# Editing a nanobody against a glutaredoxin family protein

A valine in a surface loop, flanked by a leucine and an arginine, marked the site examined here on a glutaredoxin family protein from a Chloroflexota bacterium. A nanobody directed at this site was edited step by step, and each candidate was compared with its parent, the best design up to that point. All structures and binding outcomes described here came from computation rather than experiment.

Target sequence: MIRVRLMARPDCGLCDEALGALRRLSRRTSLDIERVDVTRDPDLLGRYLVRVPVLVVGGAELDAAGIDDAAIGRWLDEVAG

Starting nanobody: QVQLVETGGGLVQAGGSLRLSCVASGGPFRGLIVGWFRQAPGKERDFVAGIDIGSGSTYYQDSVKGRFTISRDNAKNTVYLQMNSLKPEDTAVYYCKAKGRRRANPGIIPEVWGRGTLVTVSS

Backbone model:
Amino acid sequence: MIRVRLMARPDCGLCDEALGALRRLSRRTSLDIERVDVTRDPDLLGRYLVRVPVLVVGGAELDAAGIDDAAIGRWLDEVAG
Amino acid sequence: QVQLVETGGGLVQAGGSLRLSCVASGGPFRGLIVGWFRQAPGKERDFVAGIDIGSGSTYYQDSVKGRFTISRDNAKNTVYLQMNSLKPEDTAVYYCKAKGRRRANPGIIPEVWGRGTLVTVSS
């Protein structure tokens, strides 16, 4: 089980794409996916607003805008391994 | 390759106003948040304000709400930061930040920073 947080905001097409990719990957890999709205927390807003979507597993981050399922999958293997 | 250039910084007395501009070149602001950040000497860069280029939604750090206004002119690929009621604590180098696009990697949208513009607010 890999716990993945998706740093996101409302009305973000790239964030929706990243979530879709995670959901497709979860059919083959055990993922616990949490979508986090960065606009609701002042600390997250400053850190992530311009960067979203960002995937976070433990201390590792991946800027996930416009990247495909395979790239996300490879990154998950690296950070979980 | 997108480039960002900030202008409008300078010296102003407390209570005064300045308008900063962030101009993008080398590509359009596409589906992006553009953010203003500032860095005082010896401090980390702090978020100031952001704007969604598409929707026009705006976001502000609490310390600047009511004093600063972020806005956009999409025809000019420009984002503005109107700074009113300036305080000495607002003294910093101001940077704009956005995601850019590399032609060789169309699925990758890296972050881009401007070079910064200095704002000095005197007592």
């Amino acid at each position: 089980m890999i716990r993945v947080r998706l740093m996101a905001r409302p009305d973000c097409g790239l964030c929706d794409e990243a979530l879709g990719a995670l959901r497709r990957l979860s059919r083959r890999t055990s993922l616990d996916i949490e979508r986090v709205d960065v606009t609701r927390d002042p600390d997250l807003l400053g850190r992530y607003l311009v960067r979203v979507p960002v995937l976070v597993v433990g201390g590792a981050e991946l800027d996930a805008a416009g990247i495909d399922d395979a790239a996300i999958g490879r990154w998950l293997d690296e950070v979980a391994g | 390759q997108v480039q960002l250039v900030e202008t409008g910084g300078g010296l102003v007395q407390a209570g005064g106003s300045l308008r900063l501009s962030c101009v993008a070149s080398g590509g359009p602001f596409r589906g992006l948040i553009v953010g203003w950040f500032r860095q005082a000497p010896g401090k980390e860069r702090d978020f100031v304000a952001g704007i969604d280029i598409g929707s026009g939604s705006t976001y502000y750090q609490d310390s600047v709400k009511g004093r600063f206004t972020i806005s956009r002119d999409n025809a000019k690929n420009t984002v503005y930061l109107q700074m009113n009621s300036l305080k000495p604590e607002d003294t910093a180098v101001y940077y704009c930040k956005a995601k850019g696009r590399r032609r060789a990697n169309p699925g990758i949208i890296p972050e881009v920073w401007g070079r910064g513009t200095l704002v000095t607010v005197s007592s």

Residues were numbered sequentially along each chain, without an antibody numbering scheme. In the starting model, that valine, target Val50, lay against binder Ile33 in CDR1, Phe37 in the framework and Lys97 in CDR3. Binder Phe47 and Tyr59 covered target Leu45 and Leu49. Salt bridges joined binder Asp52 to target Arg9 and binder Glu111 to target Arg51.

## 1. Ile33Trp

The first candidate carried Ile33Trp in CDR1, replacing an isoleucine that rested against target Arg9, Leu49 and Val50. The edit was predicted to diminish binding greatly, and the parent was kept. No reliable bound arrangement emerged. The broad indole ring was probably too large for a space that accommodated a compact, branched side chain.

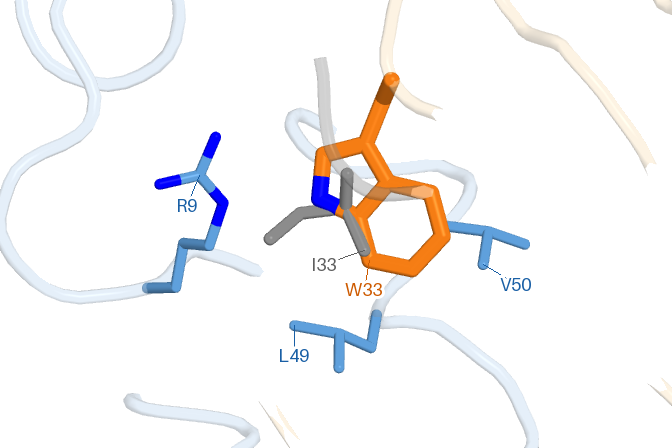
Ile33Trp is shown with the old side chain in gray, the new one in orange, and target Arg9, Leu49 and Val50 in blue. Here and below, any dashes link polar atoms that lie close in one sampled model; only those that persist from model to model count as bonds in the text.

## 2. Gly50Arg

Gly50Arg added a long, charged side chain in CDR2, where the glycine only grazed target Leu49. Predicted binding diminished, so the edit was dropped. The complex could not be modelled with confidence, but an arginine here may have crowded the hydrophobic patch or been repelled by target Arg9.

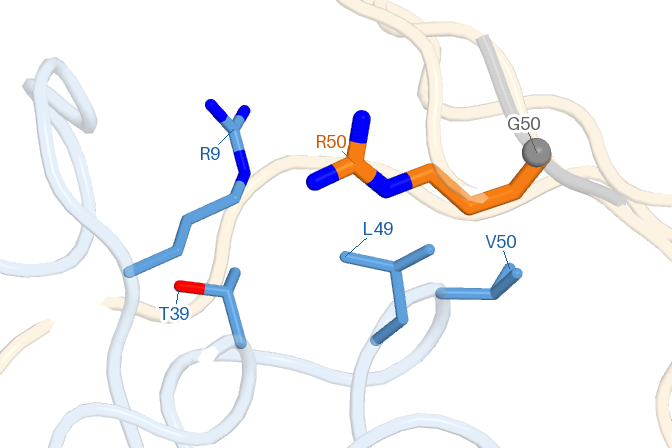
Gly50Arg is laid onto the parent's pose, with target Arg9, Thr39, Leu49 and Val50.

## 3. Ile33His

Ile33His put an imidazole ring in place of the isoleucine touching target Arg9, Leu49 and Val50. A large loss of binding was predicted, and the parent stood. The candidate had no dependable placement on the target. Since histidine is much smaller than tryptophan, the result suggested that shape and nonpolar character mattered here as well as size.

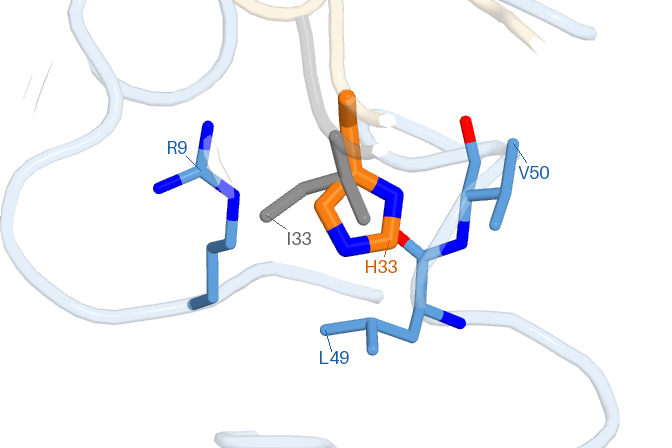
Ile33His is superimposed on the parent's pose beside target Arg9, Leu49 and Val50.

## 4. Lys99Ile and Glu111Trp

Lys99Ile and Glu111Trp made two charged CDR3 positions hydrophobic. The lysine had hydrogen-bonded to the backbone of target Arg51 and touched both that residue and target Ala65. The glutamate had formed a salt bridge with the same arginine, while lying near the like charge of target Asp63.

Together the edits were predicted to diminish binding, and neither was kept. The nanobody shifted, with its Ile99 meeting target Leu14 and Val50 and its Trp111 finding no steady partner. Binder Lys97 and Arg101 gained hydrogen bonds to the target backbone, but the latter approached the positive target Arg9, and binder Ile33 lost touch with target Val50. Giving up the polar contacts to target Arg51 plausibly outweighed the gains, although neither edit could be blamed individually.

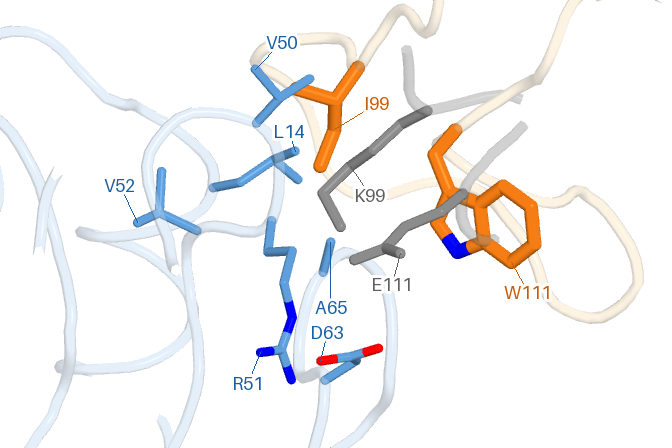
Lys99Ile and Glu111Trp are shown with target Leu14, Val50, Arg51, Val52, Asp63 and Ala65.

## 5. Lys99Trp

Lys99Trp replaced only the lysine that contacted target Arg51 and Ala65. Modelled binding fell steeply, and the lysine stayed. No trustworthy complex was obtained. A rigid, bulky ring was probably unable to follow the lysine's slender path to the target backbone.

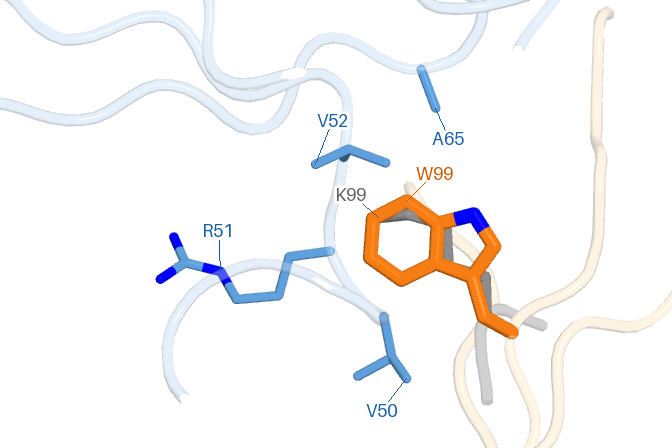
Lys99Trp is shown beside target Val50, Arg51, Val52 and Ala65.

## 6. Ser57Thr and Gly107Thr

This candidate combined Ser57Thr in CDR2 with Gly107Thr in CDR3. The serine had no persistent target contact, and the glycine only brushed target Ala65, Gly66 and Ile67.

The pair was predicted to boost binding, and the candidate became the parent. Neither threonine engaged the target steadily, but binder Lys99 gained contact with target Val50 and a salt bridge to target Asp63. Threonine restricts the backbone more than glycine or serine does, so the edits may have settled the loops into a more useful shape. Their separate contributions remained unknown.

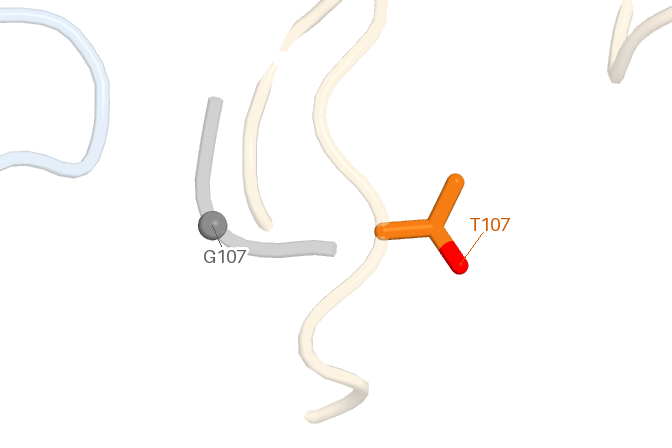
Gly107Thr is shown with the earlier binder laid onto the new pose and no target residue close enough to draw.

## 7. Lys99Arg

Lys99Arg preserved the positive charge of a residue that now touched target Val50, hydrogen-bonded to the backbone of target Arg51 and paired with target Asp63. The exchange was predicted to diminish binding and was discarded. The arginine retained only the contact with target Val50, and binder Glu111 no longer packed against target Arg51. Charge alone was apparently insufficient: lysine's small ammonium group may have fitted a polar arrangement that the flat guanidinium group could not.

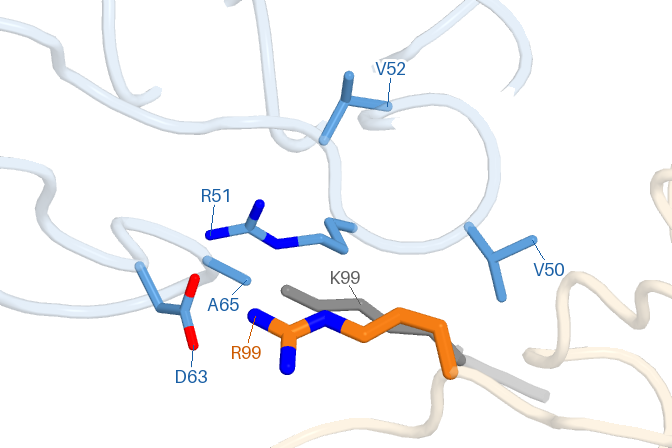
Lys99Arg is shown among target Val50, Arg51, Val52, Asp63 and Ala65.

## 8. Tyr59Leu and Ala98Trp

Tyr59Leu removed a CDR2 ring that lay across target Thr39, Leu45 and Leu49, while Ala98Trp enlarged a CDR3 residue that scarcely reached target Val50. Binding was predicted to diminish sharply, leaving the parent in place. The bound geometry was too uncertain to interpret. Lost aromatic coverage, crowding by the tryptophan, or both could have been responsible.

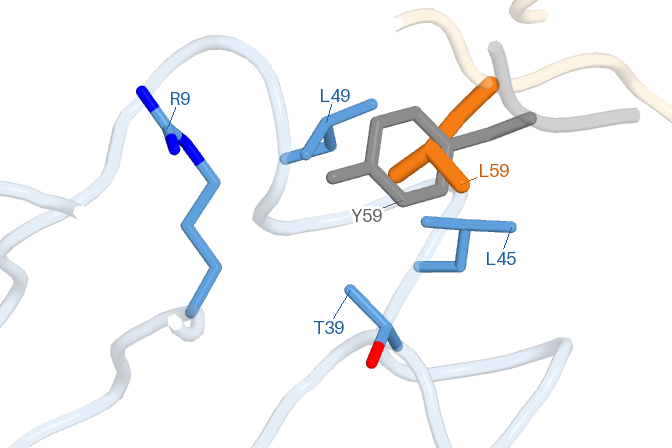
Tyr59Leu is shown with target Arg9, Thr39, Leu45 and Leu49.

## 9. Gly100Ile

Gly100Ile gave a branched side chain to a CDR3 position in marginal contact with target Leu14. Predicted binding was essentially unchanged, and the glycine was retained. The new isoleucine made no lasting target contact. Elsewhere, binder Ile109 gained contact with target Leu14 while binder Lys99 lost contact with target Val50, changes that may have offset each other.

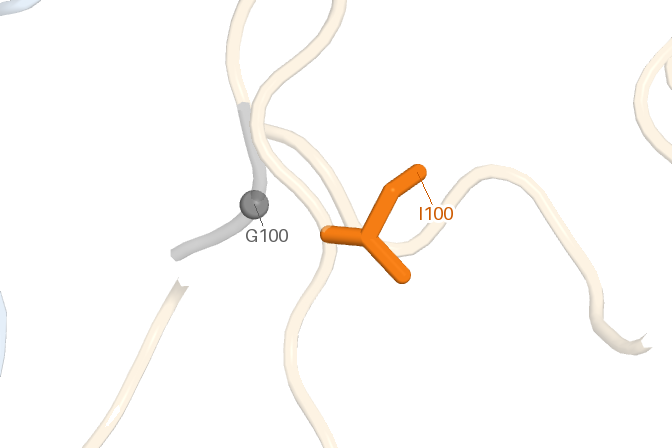
Gly100Ile is shown with the parent laid onto the new pose and no target residue within drawing range.

## 10. Ile109Val

Ile109Val shortened a CDR3 side chain by one carbon. The isoleucine had touched target Leu14 and Ala65 in the starting design but had no steady contact in the current parent. This edit was predicted to boost binding and was carried forward. The valine also lacked a steady partner, so the contacts did not explain the gain.

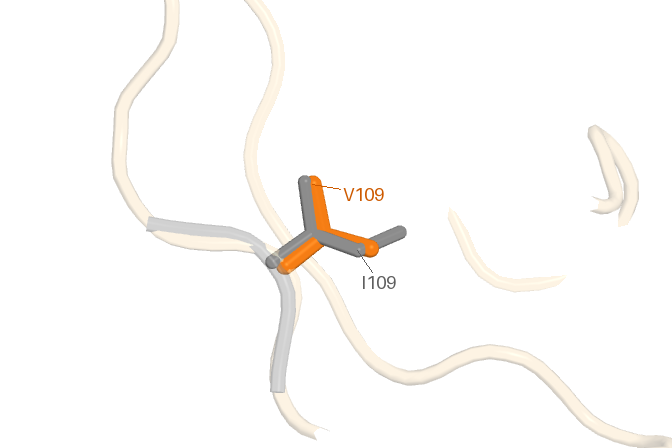
Ile109Val is shown with no target residue near enough to appear.

## 11. Arg30Ser

In CDR1, Arg30Ser exchanged an arginine with no regular target contact for a small, neutral residue. The calculations indicated a boost in binding, and the serine joined the parent. No new contact accounted for this. Removing a positive charge might have eased the approach to a site bearing target Arg9 and Arg51, though that remained conjecture.

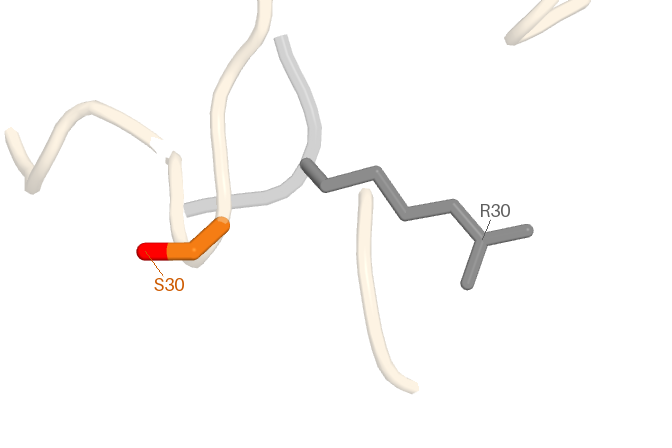
Arg30Ser is shown with the earlier binder superimposed on the new pose and no target residue close enough to include.

## 12. Arg101Gln

Arg101Gln placed a shorter, neutral amide in CDR3, where the arginine had leaned on target Leu14 and formed a salt bridge with target Glu17.

The edit was predicted to boost binding and was adopted. The glutamine packed against target Arg9 and hydrogen-bonded both to it and to the backbone of target Val52. Its own backbone formed hydrogen bonds with those of target Gly13 and Leu14. Binder Asp52 now packed against target Arg9, while binder Ile33 ceased to. Binder Arg102 gained a hydrogen bond to the backbone of target Asp11, although it also came near the like charge of target Arg9.

An amide can both donate and accept hydrogen bonds, and it can sit beside an arginine without repulsion. These properties probably let the loop settle against the target backbone, compensating for the salt bridge lost at this position.

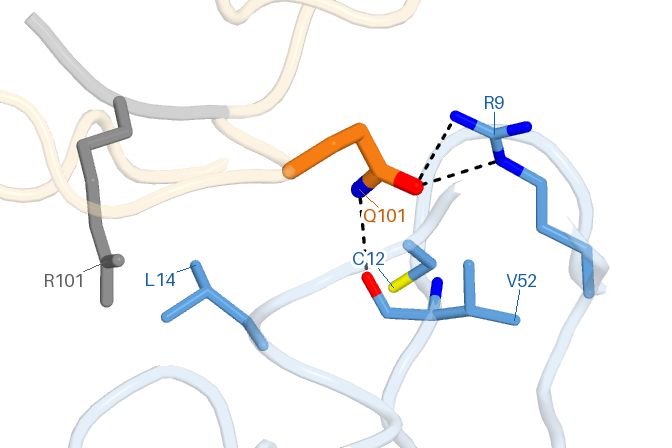
Arg101Gln is shown with the earlier binder laid onto the new pose, beside target Arg9, Cys12, Leu14 and Val52.

## 13. Ile33Lys

Ile33Lys introduced a flexible, positive side chain where the isoleucine now touched target Leu49 and Val50. Computed binding diminished greatly, and the edit was rejected. The candidate could not be placed reliably. Burying a charge against these hydrocarbon side chains would probably have stripped it of water without supplying a polar partner.

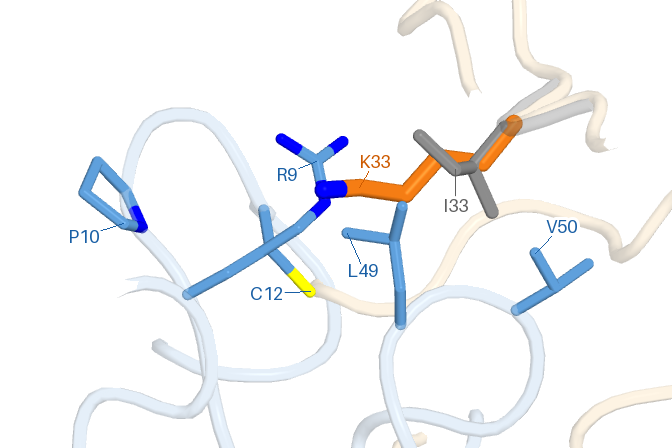
Ile33Lys is laid onto the parent's pose, with target Arg9, Pro10, Cys12, Leu49 and Val50.

## 14. Ile33Arg

Ile33Arg replaced the same isoleucine, against target Leu49 and Val50, with a longer basic residue. A severe drop in binding was predicted, so the parent was unchanged. Again, no convincing complex emerged. The aromatic, polar and charged replacements together suggested that this position favored a compact aliphatic side chain.

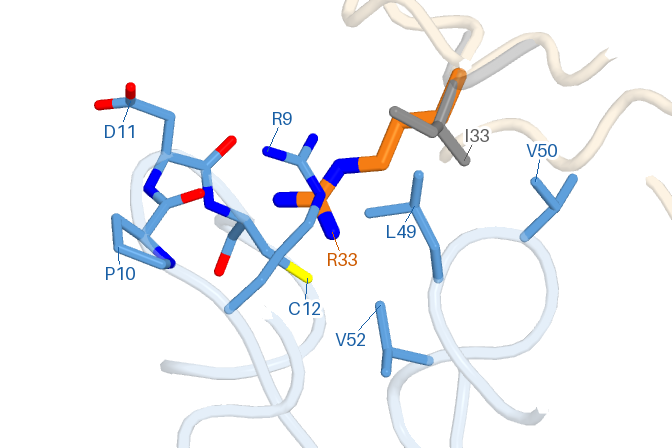
Ile33Arg is superimposed on the parent's pose among target residues including Arg9, Asp11, Leu49 and Val50.

## 15. Ser55Ile

Ser55Ile put a hydrophobic residue at a CDR2 position that lightly touched target Asp11. The prediction showed little change in binding, and the serine was kept. The isoleucine did pack against the aspartate, but a hydrocarbon group probably gained little from meeting a charged surface residue.

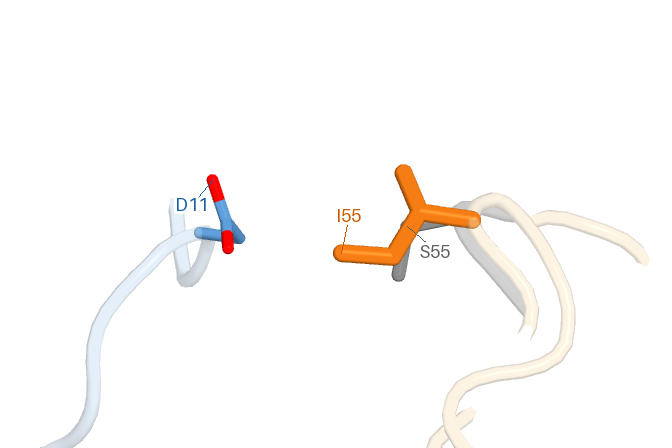
Ser55Ile is shown next to target Asp11.

## 16. Gly35Ile and Ser55Arg

Gly35Ile in CDR1 and Ser55Arg in CDR2 enlarged residues that only skimmed target Val50 and Asp11, respectively. The combination was predicted to diminish binding greatly, and neither edit was retained. No reliable structure showed whether the arginine could pair with the aspartate. The isoleucine may have filled space needed by target Val50, but neither edit was tested alone.

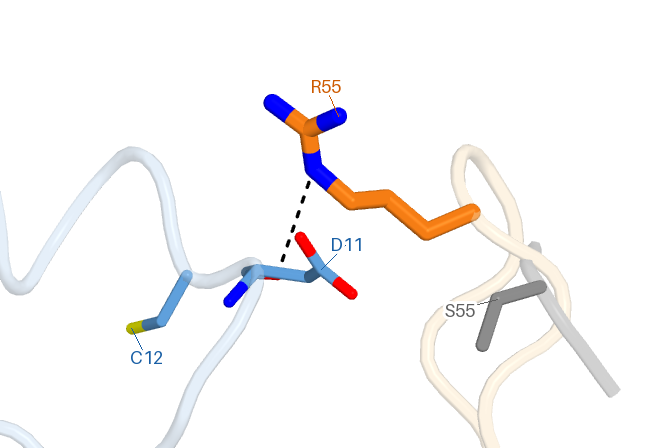
Ser55Arg is shown near target Asp11 and Cys12.

## The final design

The best design overall was candidate 12, which carried Arg30Ser, Ser57Thr, Arg101Gln, Gly107Thr and Ile109Val. It was predicted to bind far better than the starting nanobody, and its interface was modelled with confidence.

Final nanobody: QVQLVETGGGLVQAGGSLRLSCVASGGPFSGLIVGWFRQAPGKERDFVAGIDIGSGTTYYQDSVKGRFTISRDNAKNTVYLQMNSLKPEDTAVYYCKAKGQRRANPTIVPEVWGRGTLVTVSS

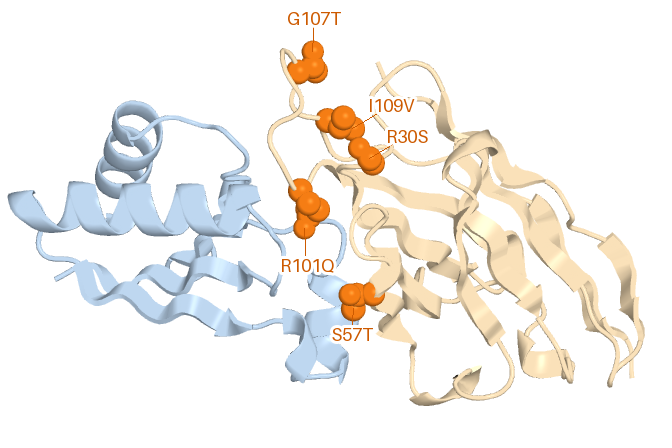
The whole final complex is shown with the target in pale blue, the binder in pale orange, and side chains that differ from the start as orange spheres.

## What this target wanted from a binder

The predictions favored a closely fitted hydrophobic center over target Leu45, Leu49 and Val50. Binder Ile33 supplied a compact aliphatic side chain, supported by binder Lys97 and the rings of binder Phe37, Phe47 and Tyr59. Of these, only position 33 was varied alone, and isoleucine was strongly preferred to every alternative tried.

Around that center, the models favored well-placed polar groups. Lysine at binder position 99 reached both target Asp63 and the backbone of target Arg51, while neutral glutamine at binder position 101 engaged target Arg9 and nearby backbone. Binder Asp52, Glu111 and Arg103 supplied opposite charges for target Arg9, Arg51 and Glu17, respectively, and binder Ile108 covered target Leu14 and Gly66. Edits to loop residues without steady target contacts also improved predicted binding, whereas isoleucine at binder position 55 or 100 made little difference.

The predictions argued against rings or positive charges at binder position 33, arginine at binder position 50, and replacing binder Lys99, even with arginine. Added bulk at binder positions 35 and 98 also appeared worth avoiding, although that evidence came only from paired edits.